# A nanobody against 2-amino-4-hydroxy-6-hydroxymethyldihydropteridine diphosphokinase

Target, from Actinomycetes: MTEPGHRDLLTRPPGTHVPFVLALGANLGEPLTTLRRAVADLRTAPGVGSLRVSPLARTAPVLAPGQAPQPDYLNAVVLGTTTLAPLALLELGRRLETAYHRRRAERWGARTLDVDVITVGDLVVDDPELTLPHPRAHLRAFVLAPWARTDPGAVLPGPDGGPVAELAARAADWDSLHWLGTDWLTGEVQGTAPARPAGGRP

Starting nanobody, numbered sequentially like the target: QVQLQESGGGLVQPGGSLRLSCAASGFPVSALFFRWYRQAPGEEREFVAFIIGSYGSTNYADSVKGRFTISRDNGKNTLYLQMNSLKPEDTAVYFCVARNFTMNASWGQGTQVTVSS

The predicted pose of the binder on its target:
């Protein structure tokens, strides 16, 4: 059974510039390089603009029981405006994810870039293809804290929403999130290497 | 940079009480978000309580709700954890941790609480 009114909200271009929030994450290969390139590609993508990029953070991966260890994630949030329909913005994110799987050494299995659509305007939509706001955003300091640092007055819409700064401070991963810096798009950034056994070099 | 020092741990019998203190220096406690965590031997660190916001909004892990109270004293720049009706399962090293949105978390060194007959 289809909800035409809700699906129409996801397929229709908004007719004006609408704010959005994307969350970026990477932990495999060269995650800093991956995030820098993703931001560069977003800056030139048709239909998005006015980009504001958050400070960079490092966080521990969330592992399922029995899952092999993974390197820490690097995370950032991108705020901007878009004229794309919400599903077109989701597709842009999917194209970025696919591009970084296939650019050089990444041929199989593991994703090297995660792009999550967190919000598009104040839309609250529960759709199998795209739920807005992202259904777990309210629980994740690695989304909420970078967002709040970029837009201190931000409000997450929907029934689990509220002031983003307050949600961040309540999130379970609040104290484990580690800031790496604000000017991370260029130059050297300390502490981005994954944890290594004794003898690793910075 | 905020520096944190816990105190007030020790050995107590089941049903007893302790008050942990976390003295902060280098930054006002009124401008920080605080949590207490604990870690028993061989276990992962677990959340105990937090206090956030200018009005001191609090929350507690289910295992300590009704028995523990987190508070802060801005005049003494100190955070407290009042622990009542202590059980052997509360035996752990207790850590205070503080941050705001721009700093990384600062952790105290921990204080041992042992609840045993």
């Amino acid at each position: 059974m289809t909800e035409p009114g809700h699906r129409d909200l996801l397929t229709r271009p908004p007719g004006t510039h609408v704010p959005f929030v994307l969350a970026l994450g990477a932990n495999l290969g060269e995650p800093l390089t991956t995030l820098r390139r993703a931001v560069a590609d977003l800056r030139t993508a048709p239909g998005v603009g006015s980009l504001r990029v958050s400070p960079l953070a490092r966080t521990a991966p969330v592992l399922a029981p029995g899952q092999a260890p993974q390197p820490d994630y690097l995370n950032a949030v991108v705020l901007g405006t878009t004229t794309l329909a919400p599903l077109a913005l989701l597709e842009l994110g999917r194209r970025l994810e696919t591009a970084y799987h296939r650019r050089r050494a990444e041929r199989w299995g593991a994703r090297t870039l995660d792009v999550d659509v967190i919000t598009v305007g104040d839309l609250v939509v529960d759709d199998p293809e795209l739920t807005l706001p992202h259904p777990r955003a309210h629980l994740r300091a690695f989304v909420l804290a970078p967002w709040a640092r970029t837009d201190p007055g931000a409000v997450l819409p929907g029934p689990d929403g509220g002031p983003v700064a307050e949600l961040a401070a309540r999130a379970a991963d609040w104290d484990s999130l580690h800031w790496l810096g604000t000017d991370w798009l260029t130059g050297e950034v300390q502490g981005t290497a994954p944890a290594r056994p004794a003898g690793g070099r910075p | 940079q905020v520096q944190l020092q816990e105190s007030g741990g020790g050995l107590v019998q089941p049903g007893g009480s302790l008050r942990l203190s976390c003295a902060a220096s280098g930054f006002p406690v009124s401008a920080l978000f605080f949590r207490w965590y604990r870690q028993a031997p061989g276990e992962e660190r677990e959340f105990v309580a937090f206090i956030i916001g200018s009005y001191g909004s609090t929350n507690y892990a289910d295992s300590v709700k009704g028995r523990f109270t987190i508070s802060r004293d801005n005049g003494k720049n100190t955070l407290y954890l009042q622990m009542n009706s202590l059980k052997p399962e509360d035996t752990a090293v207790y850590f205070c941790v503080a941050r705001n949105f721009t700093m990384n978390a600062s952790w105290g060194q921990g204080t041992q609480v042992t609840v045993s007959s």

Every structure and binding effect described here is a computed prediction, not a measurement.

## The surface around the target's Trp174

Round 1 makes R35K and F101Y, which are predicted to weaken binding greatly relative to the template, the best design so far. In the binder's CDR1, Arg35 hydrogen-bonds to the backbone of the target's Ala169 and Ala171, lies against Trp174 and forms a salt bridge with Asp175. Lysine keeps the packing and salt bridge but loses the backbone bonds, probably because it lacks arginine's broad, forked head. In CDR3, Tyr101 gives up phenylalanine's contacts with the target's Ala145 and Ala168 and picks up Arg149.

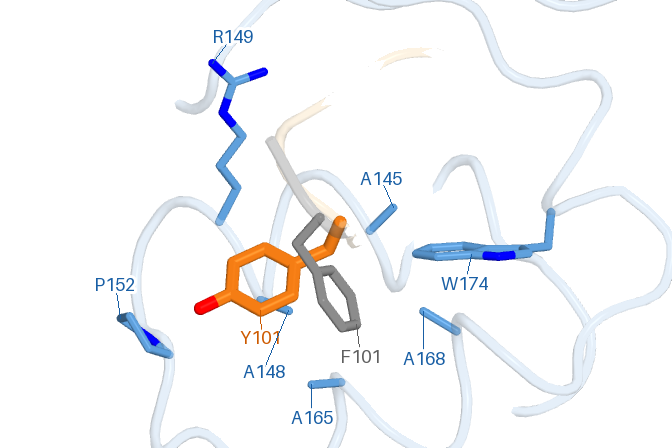
F101Y beside the target's Ala145, Ala148, Arg149 and Trp174, with the old side chain gray, the new one orange and target residues blue. Throughout, dashed lines are the polar contacts of just the one model drawn; some don't hold up in repeat predictions, and the text doesn't count them.

Round 2 combines F33W, F50Y and V97I, and binding is expected to fall far below the template's. The binder's Trp33 still meets the target's Ala169 and Trp174, and Ile97 still meets Asp175. In CDR2, Tyr50 gains a hydrogen bond to the target's Arg170 while Ser57 loses its own. All three side chains grow, so crowding is possible, but the contacts do not explain so large a drop.

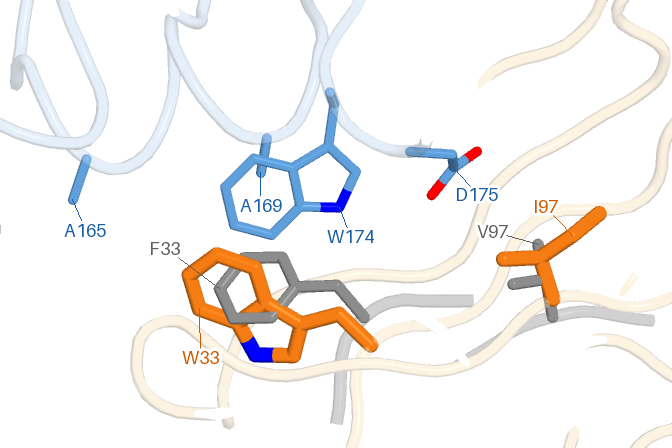
F33W and V97I with the target's Ala169, Trp174 and Asp175.

Round 3, F33V with R99I, is a large predicted regression. In the binder's CDR3, Arg99 hydrogen-bonds to the backbone of the target's Trp174 and Leu177, whereas isoleucine can only pack, here against Ala169 and Trp174. The smaller Val33 no longer reaches the target's Trp174. The binder shifts, gaining CDR3 contacts around the target's Ala145 and Arg149 but loosening its hold on Arg170 and Asp175.

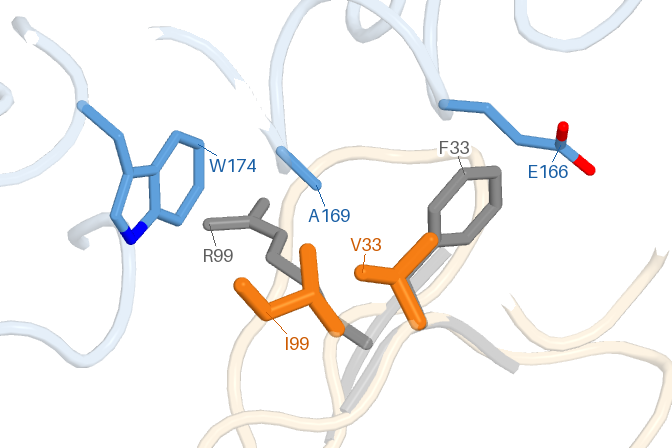
R99I and F33V near the target's Ala169 and Trp174, with the old binder laid onto the new pose.

In round 4, R35F, R99P and F101Y look like a severe downgrade in silico. The model finds no reliable binding arrangement. Neither phenylalanine nor proline can donate side-chain hydrogen bonds, so losing both of the binder's backbone-binding arginines is a plausible cause.

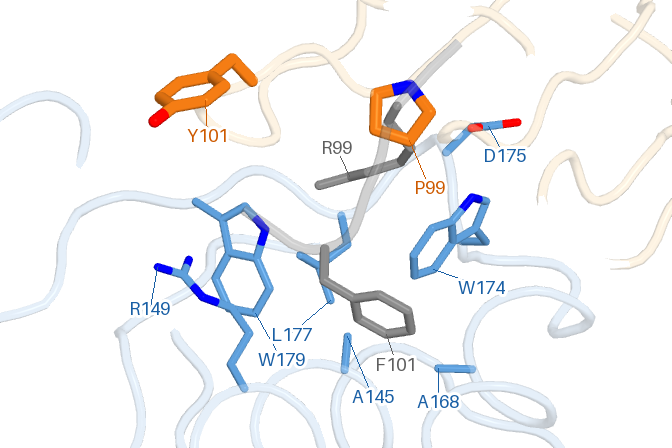
F101Y and R99P near the target's Ala145, Trp174 and Leu177, with the variant laid onto the earlier pose.

Round 5 brings R35Q, I52F and V97T, which sharply weaken modelled binding. The nanobody lands elsewhere. Its residue 52 leaves the target's Ala169 and Arg170 for Ala88, Glu91, Leu92 and Arg95, and its Gln35 rests against the target's Pro46. The binder's Thr97 has no lasting partner. Neutral glutamine cannot form the salt bridge, which may help release the original site.

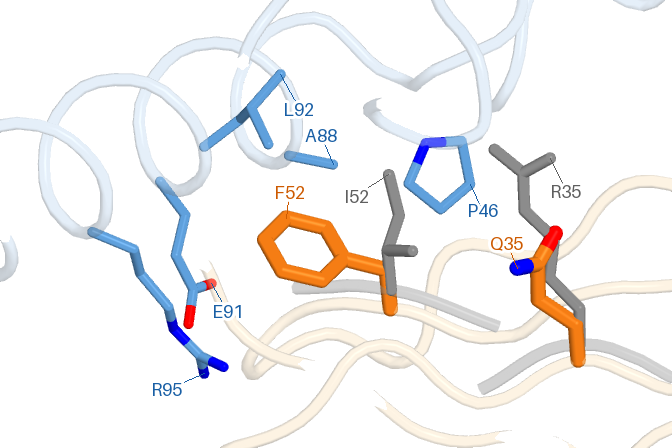
I52F and R35Q near the target's Pro46, Glu91 and Leu92, with the old binder laid onto the new pose.

## CDR3 and its polar supports

For round 6, F50P, F101L and N104H, the computed verdict is a heavy loss. In the template, the binder's Phe50 lies against the target's Arg170, and Asn104 hydrogen-bonds to the target's His178 and the backbone of Trp179. The variant has no dependable pose. Proline may distort the strand leading into CDR2, and histidine may fit poorly in asparagine's place, but the effects cannot be separated.

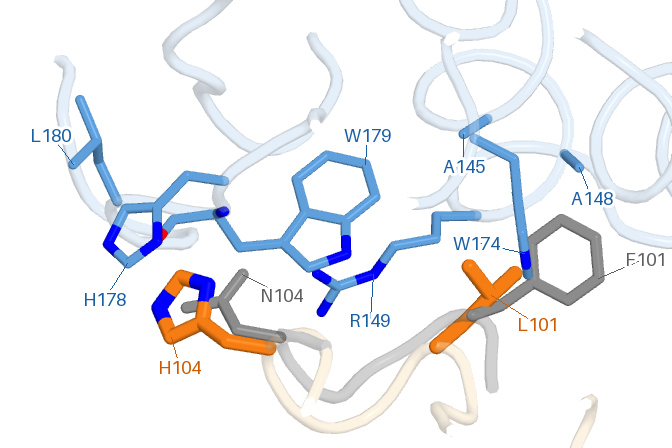
F101L and N104H near the target's Ala145, His178 and Trp179, with the variant laid onto the earlier pose.

What M103F does in round 7 is weaken predicted binding. Both methionine and phenylalanine at this CDR3 position only graze the target's Trp179. The ring adds bulk without finding a partner, and the contacts leave the loss unexplained.

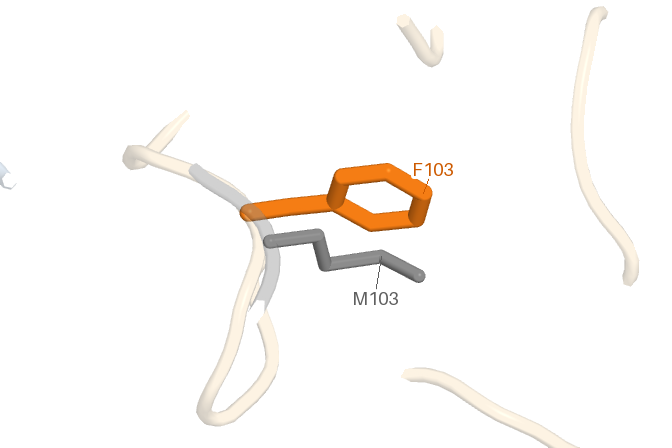
M103F, with no target residue close enough to be drawn.

With R35A and S57A in round 8, binding is expected to drop steeply. No trustworthy pose emerges. Alanine cannot reproduce the bonds from the binder's Arg35 to the target's backbone and Asp175, nor that from its Ser57 to the target's Arg170.

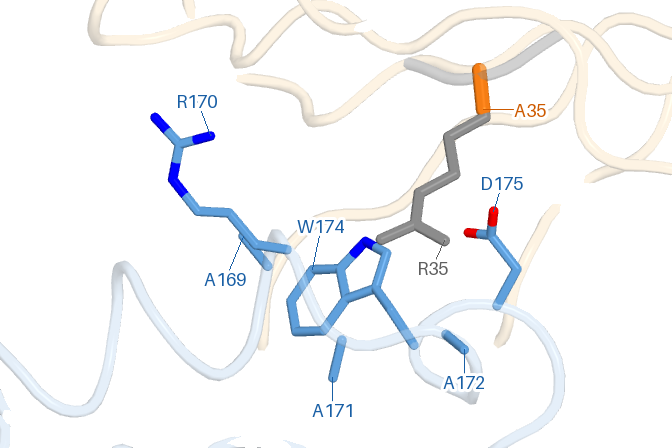
R35A near the target's Ala169, Ala171 and Asp175, with the variant laid onto the earlier pose.

Round 9, R99S alone, is a major computed setback. Serine hydrogen-bonds to the target's Trp174 and Asp175, but arginine's packing on Trp174 and its bond to the Leu177 backbone are gone. The binder's Tyr37 also stops packing against the target's Asp175. This isolated change suggests that position 99 needs arginine's reach and bonding geometry, beyond mere polarity.

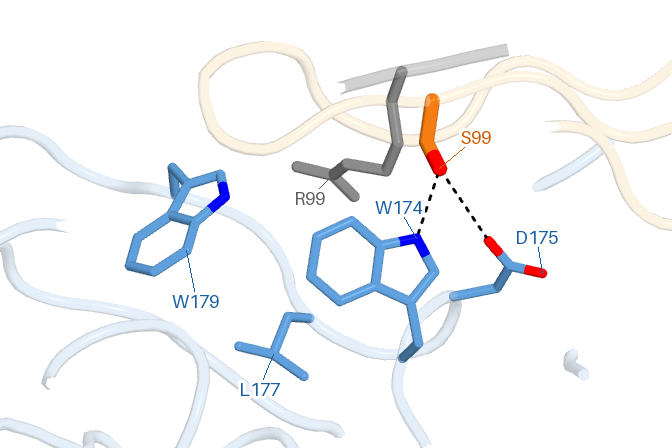
R99S with the target's Trp174, Asp175 and Leu177.

## The rim at the target's Arg149, His178 and Arg170

In round 10, Y55F with T102F looks like an upgrade in silico, and both enter the template. Position 55 in CDR2 has no stable target contact with either ring. In CDR3, Phe102 takes over threonine's contact with the target's Arg149, and an aromatic face generally suits arginine's flat, charged head. The binder's Arg35 also gains a bond to the backbone of the target's Arg170. Phe102 is the likelier contributor, although it is not tested alone.

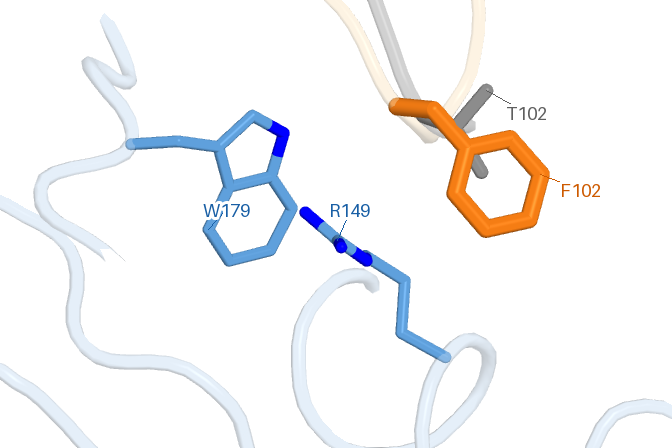
T102F with the target's Arg149 and Trp179.

Round 11's A105P strengthens predicted binding and is carried forward. Alanine at this CDR3 position touches the target's Asp175, while proline's ring reaches His178 too. The added packing, and perhaps a stiffer loop, appears to outweigh two losses: the binder's Asn104 no longer hydrogen-bonds to the target's His178, and Arg35 drops its recent bond to the target's Arg170.

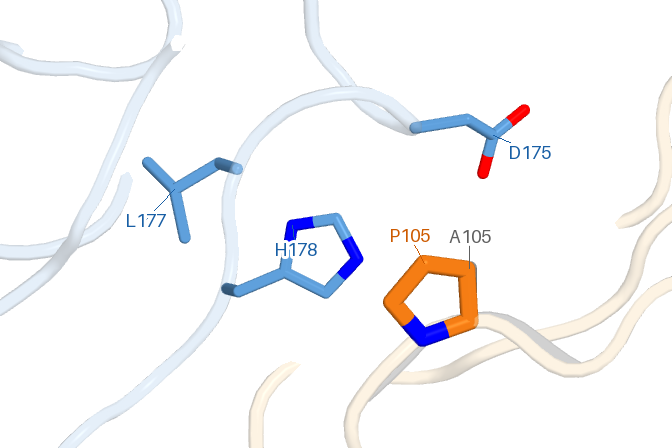
A105P with the target's Asp175, Leu177 and His178.

For round 12, F50M and S57Y, the computed verdict is roughly neutral, so the template stays. The binder's Met50 packs against the target's Arg170 as phenylalanine does, and Tyr57 trades serine's hydrogen bond for packing on the same residue. The binder's Arg35 regains its bond to that residue's backbone. This edge seems to accept more than one kind of contact.

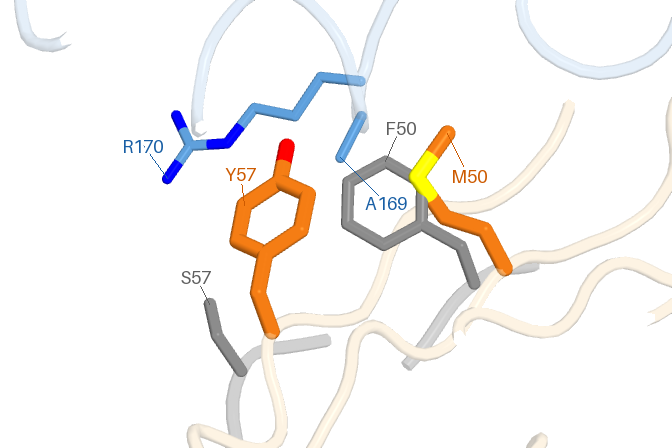
F50M and S57Y with the target's Ala169 and Arg170.

## The central patch and the loops beside it

What R99Y does in round 13 is weaken modelled binding drastically. The template's Arg99 both packs against the target's Trp174 and Leu177 and bonds to their backbone, whereas tyrosine yields no credible pose. A large, rigid ring with a single hydroxyl apparently cannot replace a flexible chain ending in several hydrogen-bond donors.

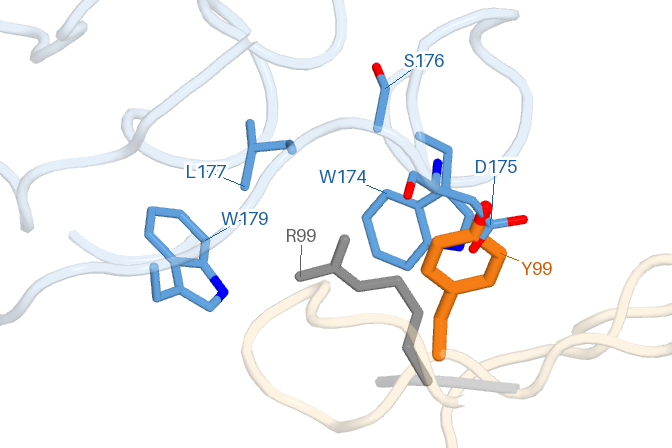
R99Y near the target's Trp174, Asp175 and Leu177, with the variant laid onto the earlier pose.

Once round 14 adds V29F, F101L and M103I, binding is expected to rise, and all three join the template. The binder's Leu101 keeps phenylalanine's contacts with the target's Ala145, Ala148 and Trp174 and its backbone bond to Trp179, while exchanging Ala165 and Ala168 for Arg149. The binder's Arg99 now also packs against the target's Asp175. Like their predecessors, Phe29 in CDR1 makes no persistent contact and Ile103 only brushes the target's Trp179.

Leucine suits this largely nonpolar hollow, but the gain belongs to the set. Its presence here suggests that round 6's loss owes more to the other changes made there.

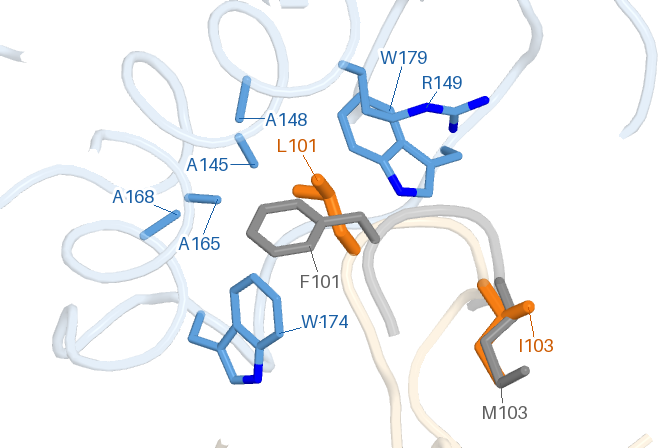
F101L and M103I with the target's Ala145, Ala148, Arg149, Trp174 and Trp179.

Round 15, R35F with F102Q, is a large predicted step back. The binder's Phe35 still touches the target's Trp174, but the backbone bonds and salt bridge vanish. The binder's Val97 and Arg99 also stop packing on the target's Asp175, and Ser57 loses its bond to the target's Arg170. Gln102 gains a hydrogen bond to the target's Arg149, evidently too little to compensate.

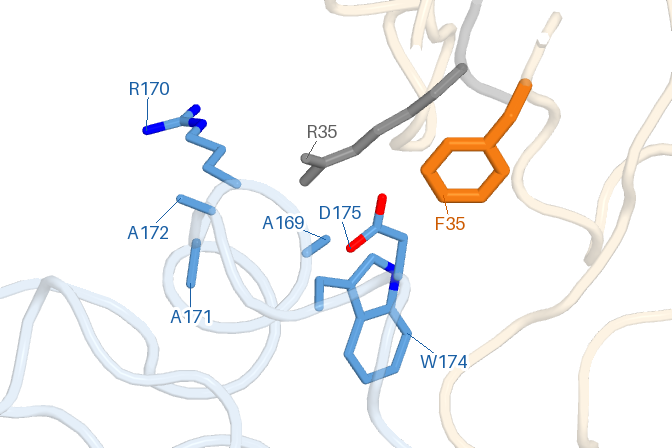
R35F with the target's Ala169, Ala171, Trp174 and Asp175.

In round 16, F33P, S54L and F102E look like a steep downgrade in silico. The binder's Pro33 touches the target's Trp174 in place of Ala169, and position 54 in CDR2 remains without a steady partner. Despite its opposite charge, Glu102 forms no salt bridge with the target's Arg149 and scarcely reaches it. Lost aromatic packing at either 33 or 102 could be responsible.

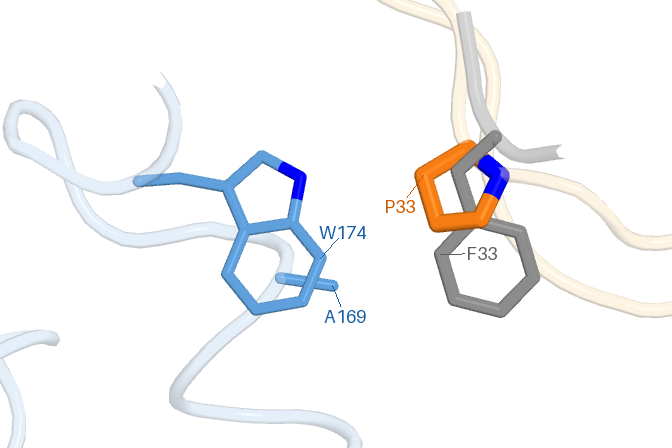
F33P with the target's Ala169 and Trp174.

## What the target wants from a binder

The best design is round 14's, carrying V29F, Y55F, F101L, T102F, M103I and A105P. It has a confidently modelled interface and is predicted to bind far better than the start.

Its sequence: QVQLQESGGGLVQPGGSLRLSCAASGFPFSALFFRWYRQAPGEEREFVAFIIGSFGSTNYADSVKGRFTISRDNGKNTLYLQMNSLKPEDTAVYFCVARNLFINPSWGQGTQVTVSS

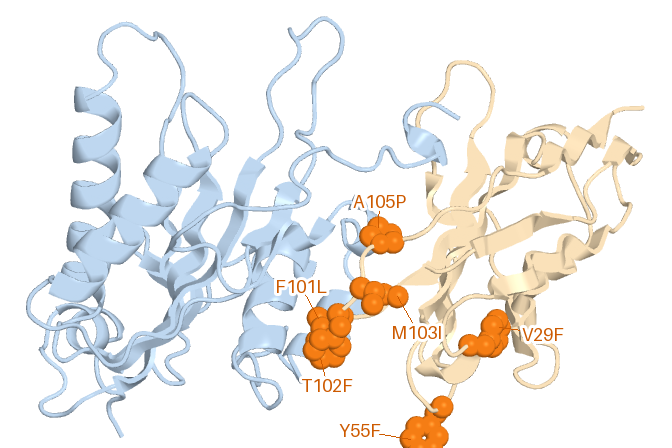
The final complex, with the target pale blue, the binder pale orange and side chains that differ from the start as orange spheres.

The predictions favor arginines at binder positions 35 and 99, bonding to the target's backbone from Ala169 to Leu177 and packing against Trp174. The evidence is direct for Arg99, while Arg35 is only ever replaced alongside other changes. The target's Asp175 is held by the binder's Arg35 salt bridge, a Tyr37 hydrogen bond and Val97 packing.

Around this core, the models favor nonpolar CDR3 side chains: leucine at 101 between the target's Ala145, Ala148 and Trp174, phenylalanine at 102 against Arg149, and proline at 105 against Asp175 and His178. The binder's Leu101 and Asn104 bond to the backbone of the target's Trp179, and its Phe33 and Ile52 cover the target's Ala169. Binder positions 50 and 57, beside the target's Arg170, allow some variation.

The predictions argue against replacing either arginine, even with another polar residue, and against phenylalanine at 103. Changes at 33 and polar residues replacing Phe102 also warrant caution, though they appear only in combinations. A new hydrogen bond at the rim does not appear to make up for a disrupted core.